# Editing a minibinder against a Vibrio DUF2249 protein

The target is a DUF2249 domain-containing protein from Vibrio.

Target sequence: MVNVTYLDVSELEPPQPMREICNTLATMSKGTVLHVFHRREPVPLYDMLREKYAFQHQQLQESCHHIYIWHLGDVKCEHYVRTALHANDRT

Starting binder: NPSASARIKRLREYLESLLEMLLIVMEQNPDINSSDIREARRYLQRLERLIAALEEAEEEEEEEEEEAIDEAAIRRLVRAVLRLMRRLFRRQQQ

Every structure here is computed, and every effect on binding is a prediction drawn from a modelled interface rather than a measurement.

## The hydrophobic face and its borders

Problem: Binder M21, on helix 1, packs against target M18, P44, L45 and M48. Is M21Y a predicted gain, loss or no change?

Solution: A large loss, so the starting design remains the baseline. Tyrosine keeps those contacts and adds target C22, but its rigid, polar-tipped ring probably suits this greasy patch less than flexible methionine.

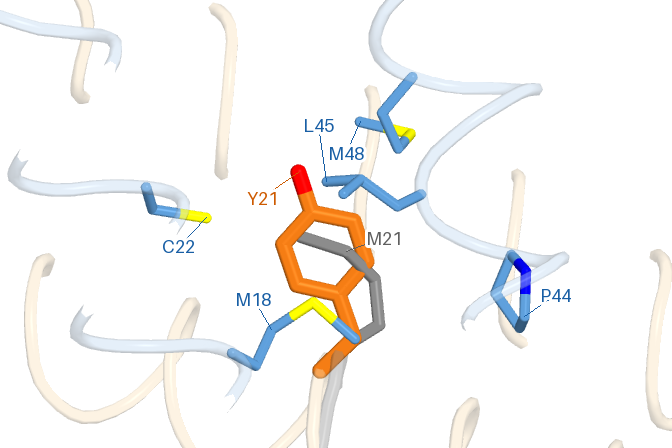
M21Y beside target M18, C22, P44, L45 and M48, with the old side chain gray, the new one orange and target residues blue. Throughout, dashed lines are the polar contacts of just the one model drawn; the text counts only contacts that most of the models share.

Problem: Binder R86, on helix 4, forms a salt bridge with target D47. Is R86V a downgrade from the baseline?

Solution: Yes, a steep predicted downgrade, with no reliable pose. Short, neutral valine cannot form a salt bridge, which suggests that this charge pair helps anchor helix 4.

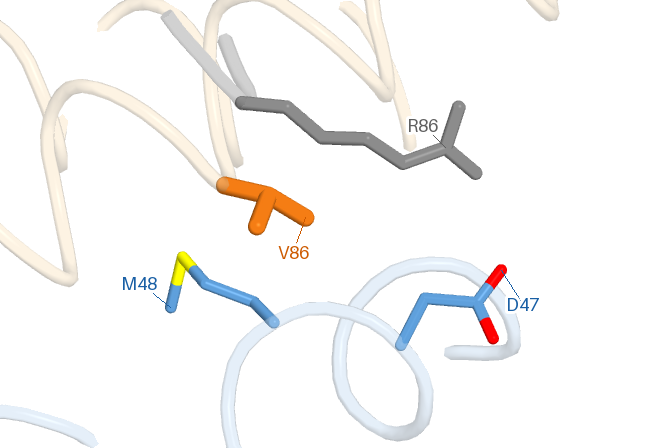
R86V with target D47 and M48.

Problem: Binder E13, on helix 1, rests against target R40. Would you expect E13N to help engagement?

Solution: No, it should hinder it. Asparagine still touches R40, so the cost may lie in removing a negative charge near that arginine.

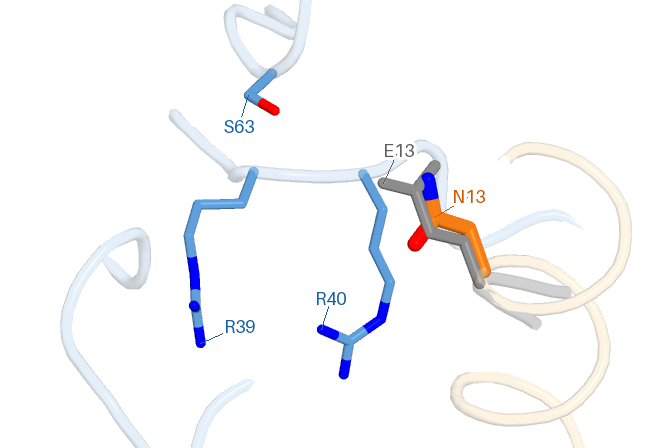
E13N with target R39, R40 and S63.

Problem: Binder I24, on helix 1, contacts target P15, M18, R19 and C22. Does I24Y improve affinity?

Solution: Yes, predicted affinity improves, and I24Y joins the baseline. Tyrosine gives up P15 but keeps the other three, perhaps covering them better with its broad ring. Elsewhere, binder E16 meets target R40, and binder S17 switches its hydrogen bond from R40 to the backbone of target E41.

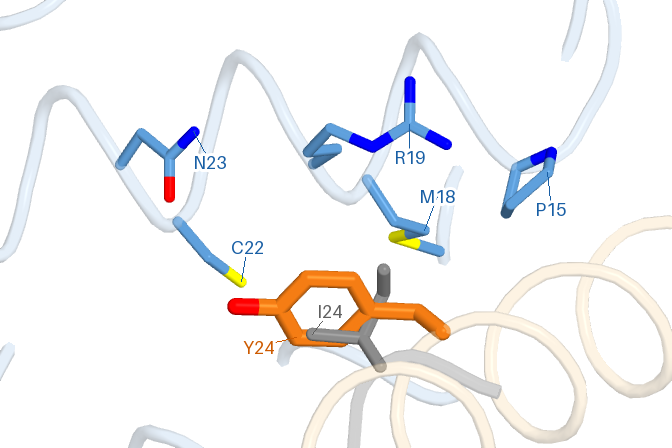
I24Y with target P15, M18, R19 and C22.

Problem: Binder F89, on helix 4, sits against target M48 and L49. What is the expected effect of F89Y?

Solution: It is expected to diminish binding. Tyrosine touches only M48, possibly because accommodating its hydroxyl moves the ring away from L49.

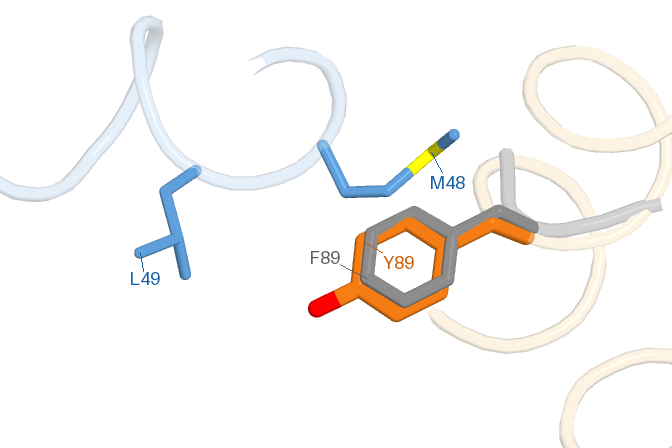
F89Y with target M48 and L49.

## Charged positions on helix 1

Problem: Binder E27 makes a salt bridge with target R19. Gain, loss or no change from E27R?

Solution: A large predicted loss. The bridge disappears and the new arginine lies against target P15 instead. Reversing the charge probably turns attraction to R19 into repulsion.

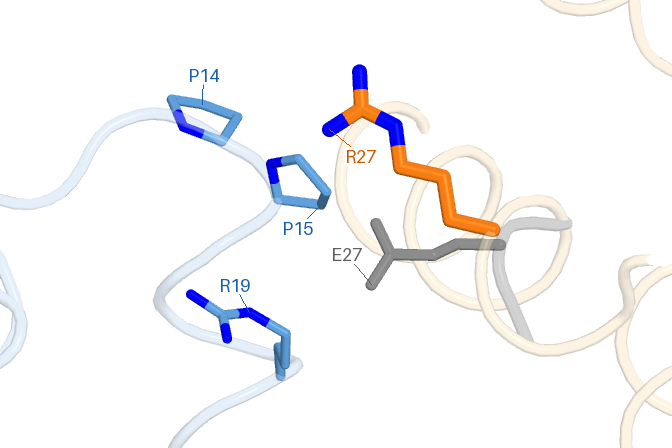
E27R with target P14, P15 and R19.

Problem: Binder K9 forms a salt bridge with target E62. Should K9Q count as a downgrade?

Solution: Yes, a predicted downgrade. Glutamine hydrogen-bonds to E62, but a neutral partner apparently does not replace the full charge pair.

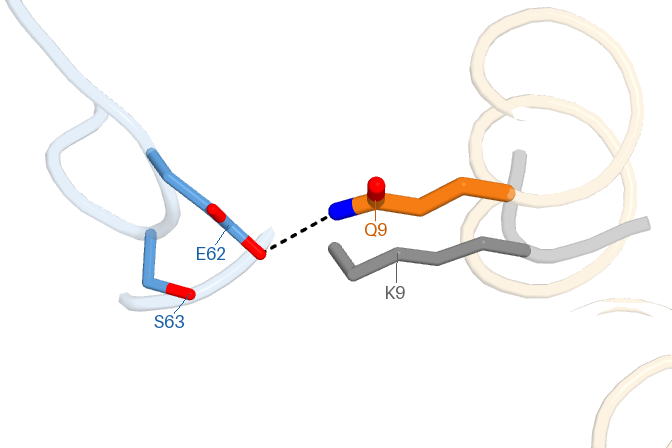
K9Q with target E62 and S63.

Problem: Binder E20 lies against target P14, P15, P17 and M18, hydrogen-bonds to the M18 backbone and forms a salt bridge with target R40. Would you expect E20V to help?

Solution: No, it should badly hinder engagement, and the complex cannot be modelled with confidence. Valine can make neither polar interaction, which likely removes a central anchor.

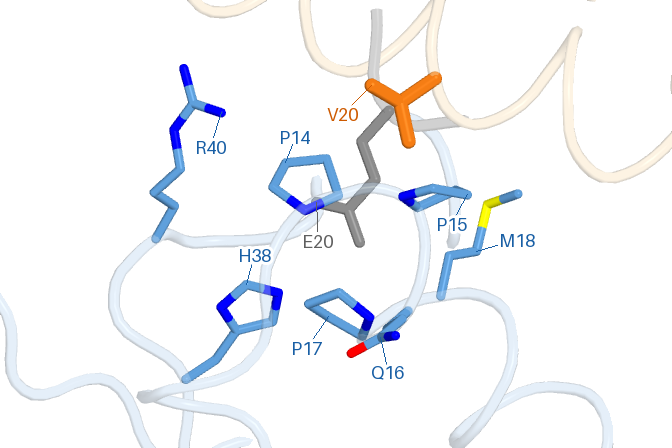
E20V with target P14, P15, P17, M18 and R40.

## Along helices 1 and 4

Problem: Binder F89 spans target M48 and L49. Does F89E raise affinity?

Solution: No, predicted affinity drops sharply. Glutamate touches only M48, and helix 1 contacts shift, with binder M21 leaving target P44. A carboxylate is probably a poor match for this nonpolar surface.

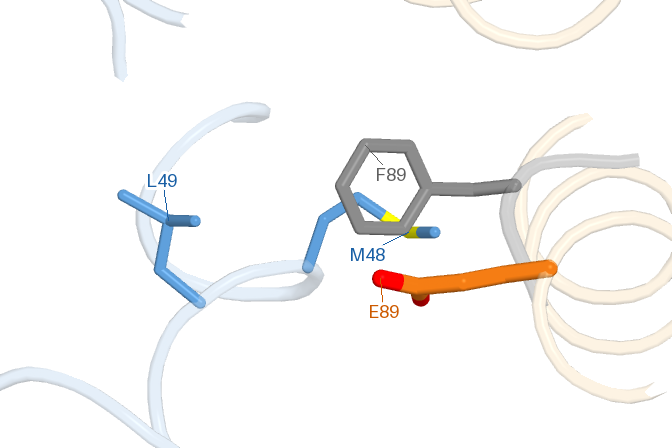
F89E with target M48 and L49.

Problem: Binder Y24 covers target M18, R19 and C22. What should Y24P do to binding?

Solution: It is expected to diminish binding greatly, and no trustworthy pose emerges. Proline removes the ring and lacks the backbone NH that a helix uses, so it may also distort helix 1.

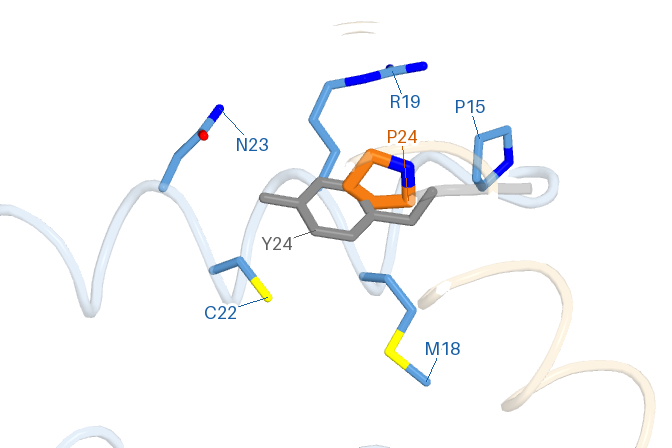
Y24P laid onto the earlier design's pose, with target M18, R19 and C22.

Problem: Binder R90, on helix 4, has no consistent contact with the target. Gain, loss or no change from R90Q?

Solution: Essentially no predicted change, and the baseline keeps R90. Glutamine finds no lasting partner either, so this position seems to contribute little.

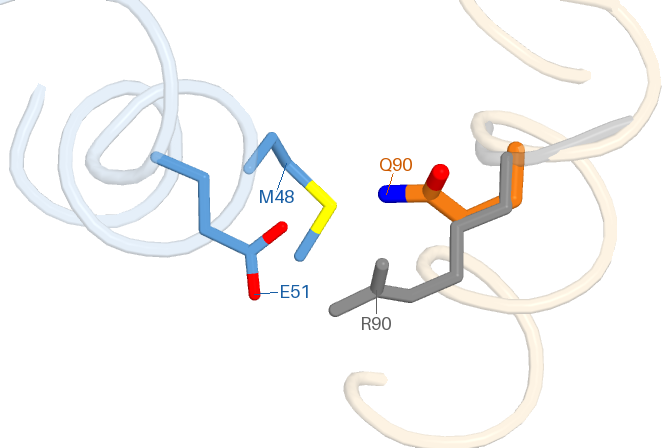
R90Q with target M48 and E51.

Problem: Binder S17, on helix 1, touches target P44 and hydrogen-bonds to the backbone of target E41. Is S17Q a downgrade?

Solution: Yes, a large predicted one. Glutamine keeps both interactions and also meets target R40. New contacts appear elsewhere, but binder K9 loses its bridge to target E62, binder E16 leaves target R40, and binder E20 leaves target P17. The longer side chain may push the helix out of position.

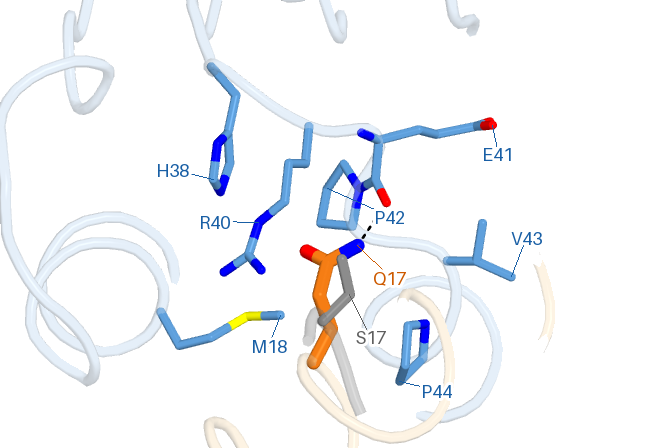
S17Q with target R40, E41 and P44.

Problem: Binder L82, on helix 4, only grazes target D47 and M48. Would you expect L82V to help?

Solution: No, predicted engagement seems unaffected, and L82 stays. Valine brushes the same residues just as lightly, consistent with a peripheral position.

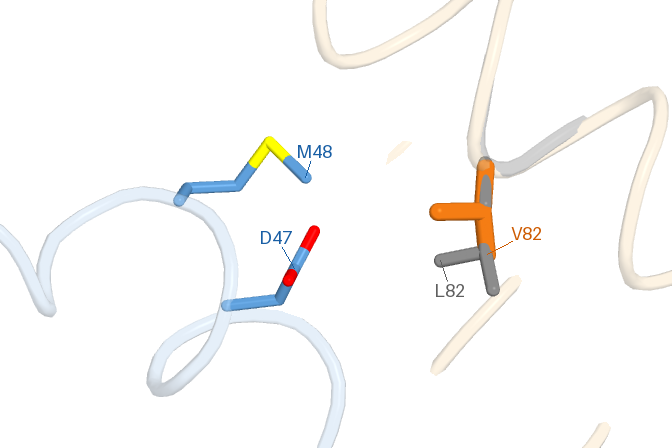
L82V with target D47 and M48.

Problem: Binder F89 presents its ring to target M48 and L49. Does F89M improve affinity?

Solution: No, predicted affinity falls steeply. Methionine keeps M48 but misses L49, while binder M21 loses target P44 and binder E16 loses target R40. Hydrophobicity alone seems insufficient here, and shape probably matters too.

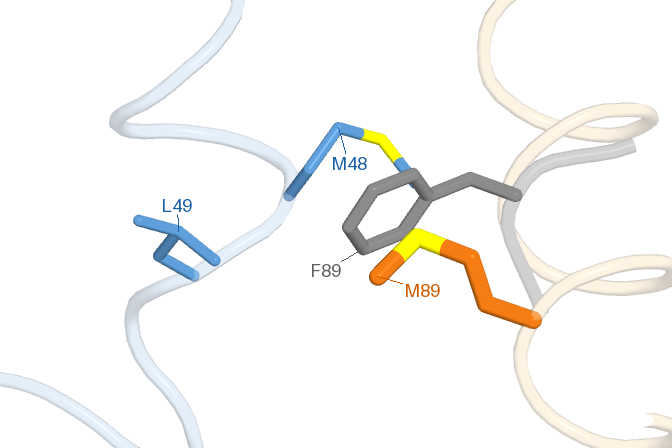
F89M with target M48 and L49.

Problem: Binder L23, on helix 1, leans on target P15. What is the expected effect of L23I?

Solution: Weaker predicted binding. Isoleucine still touches P15, but binder E16, S17 and M21 lose their contacts with target R40, E41 and P44, respectively, while M21 picks up target C22. Branching close to the backbone may alter how the helix sits.

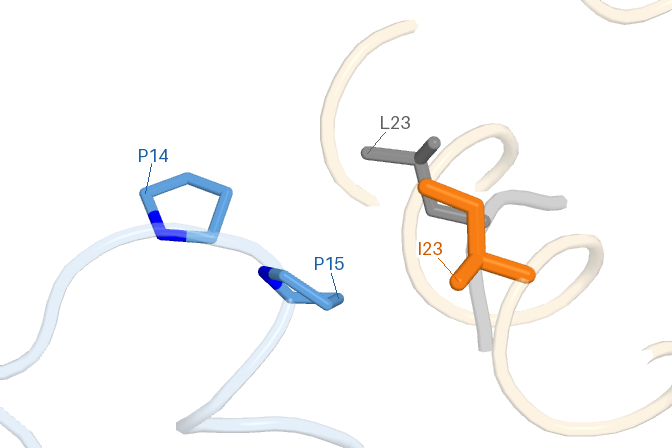
L23I with target P14 and P15.

Problem: Binder F89 contacts both target M48 and L49. Gain, loss or no change from F89K?

Solution: A predicted loss. Lysine also reaches only M48, again suggesting that L49 matters. The contacts do not explain why lysine costs less than methionine.

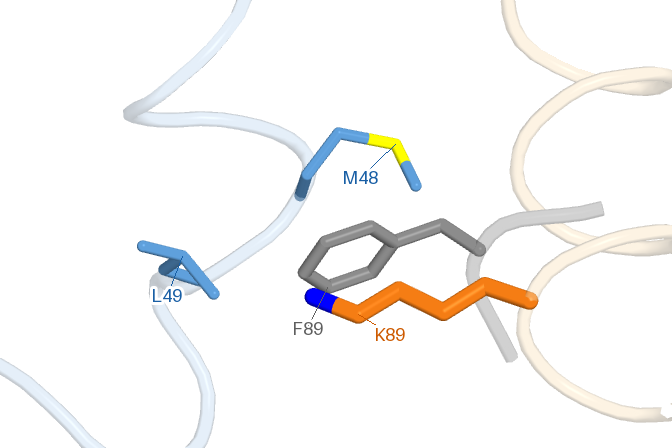
F89K with target M48 and L49.

## The proline-rich loop and the M48 patch

Problem: Binder E20 sits against the target's P14–M18 stretch, bonding to the M18 backbone and to target R40. Is E20F a downgrade?

Solution: Yes, a severe predicted downgrade. Phenylalanine touches only target P14 and R40, with neither the hydrogen bond nor the salt bridge. As with valine, a nonpolar side chain apparently cannot stand in for the carboxylate.

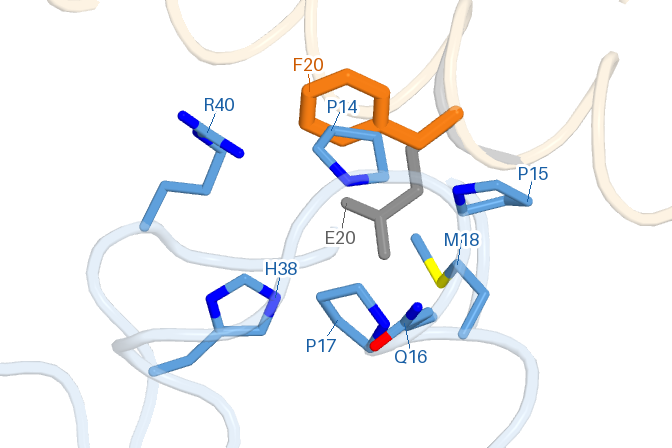
E20F with target P14, P15, P17, M18 and R40.

Problem: Binder E20 links the target's M18 backbone and R40 while touching target P14, P15 and P17. Would you expect E20D to help?

Solution: Yes, it should help, and E20D joins I24Y in the baseline. Aspartate keeps both polar interactions and gives up only P15. Binder L19 and L23 now reach target P14, and binder S17 regains its hydrogen bond to target R40. The shorter acid may let helix 1 settle closer to the loop.

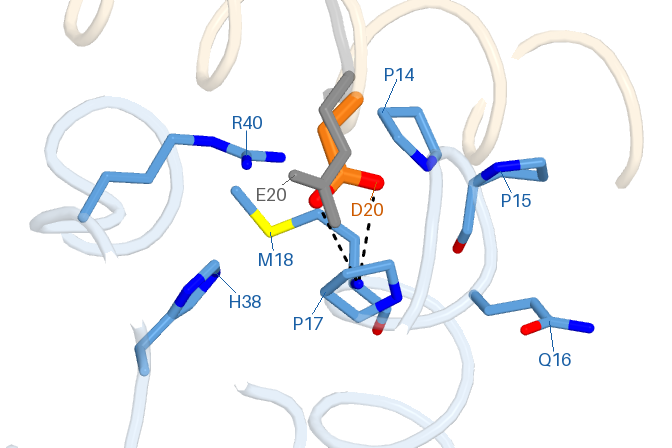
E20D with target P14, P15, P17, M18 and R40.

Problem: Binder F89 lies across target M48 and L49. Does F89W improve affinity?

Solution: No, predicted affinity holds about steady, so F89 stays. Tryptophan keeps both contacts, adds target C22 and hydrogen-bonds to the M48 backbone, while binder M21 gains target L45. These extras bring no clear benefit, but retaining L49 may be why this substitution is tolerated.

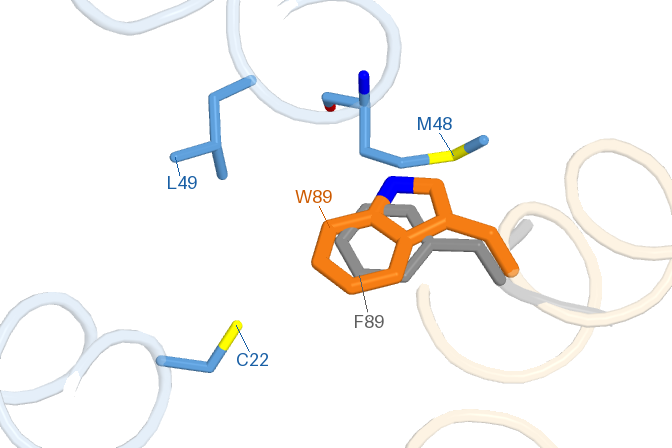
F89W with target C22, M48 and L49.

## The complex and the target's preferences

The best design carries I24Y and E20D. It is predicted to bind far better than the starting design, with a confidently modelled interface.

Final binder: NPSASARIKRLREYLESLLDMLLYVMEQNPDINSSDIREARRYLQRLERLIAALEEAEEEEEEEEEEAIDEAAIRRLVRAVLRLMRRLFRRQQQ

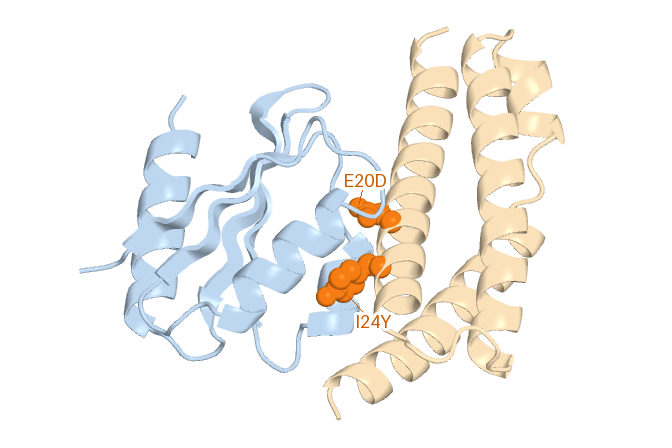
The whole final complex, with the target pale blue, the binder pale orange and the side chains that differ from the start as orange spheres.

The predictions favor an acid at binder position 20, where it links the target's M18 backbone and R40. Aspartate does better than glutamate, and both nonpolar replacements do far worse. Around it, they favor complementary charges: binder K9 with target E62, binder E27 with target R19, binder R86 with target D47, and binder E13 near target R40.

For packing, the predictions favor tyrosine at binder position 24 over target M18, R19 and C22, methionine at 21 against target M18, P44 and M48, and leucine at 23 beside target P14 and P15. Binder position 89 does best with a large aromatic that reaches both target M48 and L49, as phenylalanine and tryptophan do but tyrosine does not. Small serine suits binder position 17, while 82 and 90 tolerate the edits tried.

The modelled outcomes argue against removing or reversing the paired charges, putting proline at binder position 24, or adding bulk at 17 and 21, where extra contacts come with much weaker predicted binding.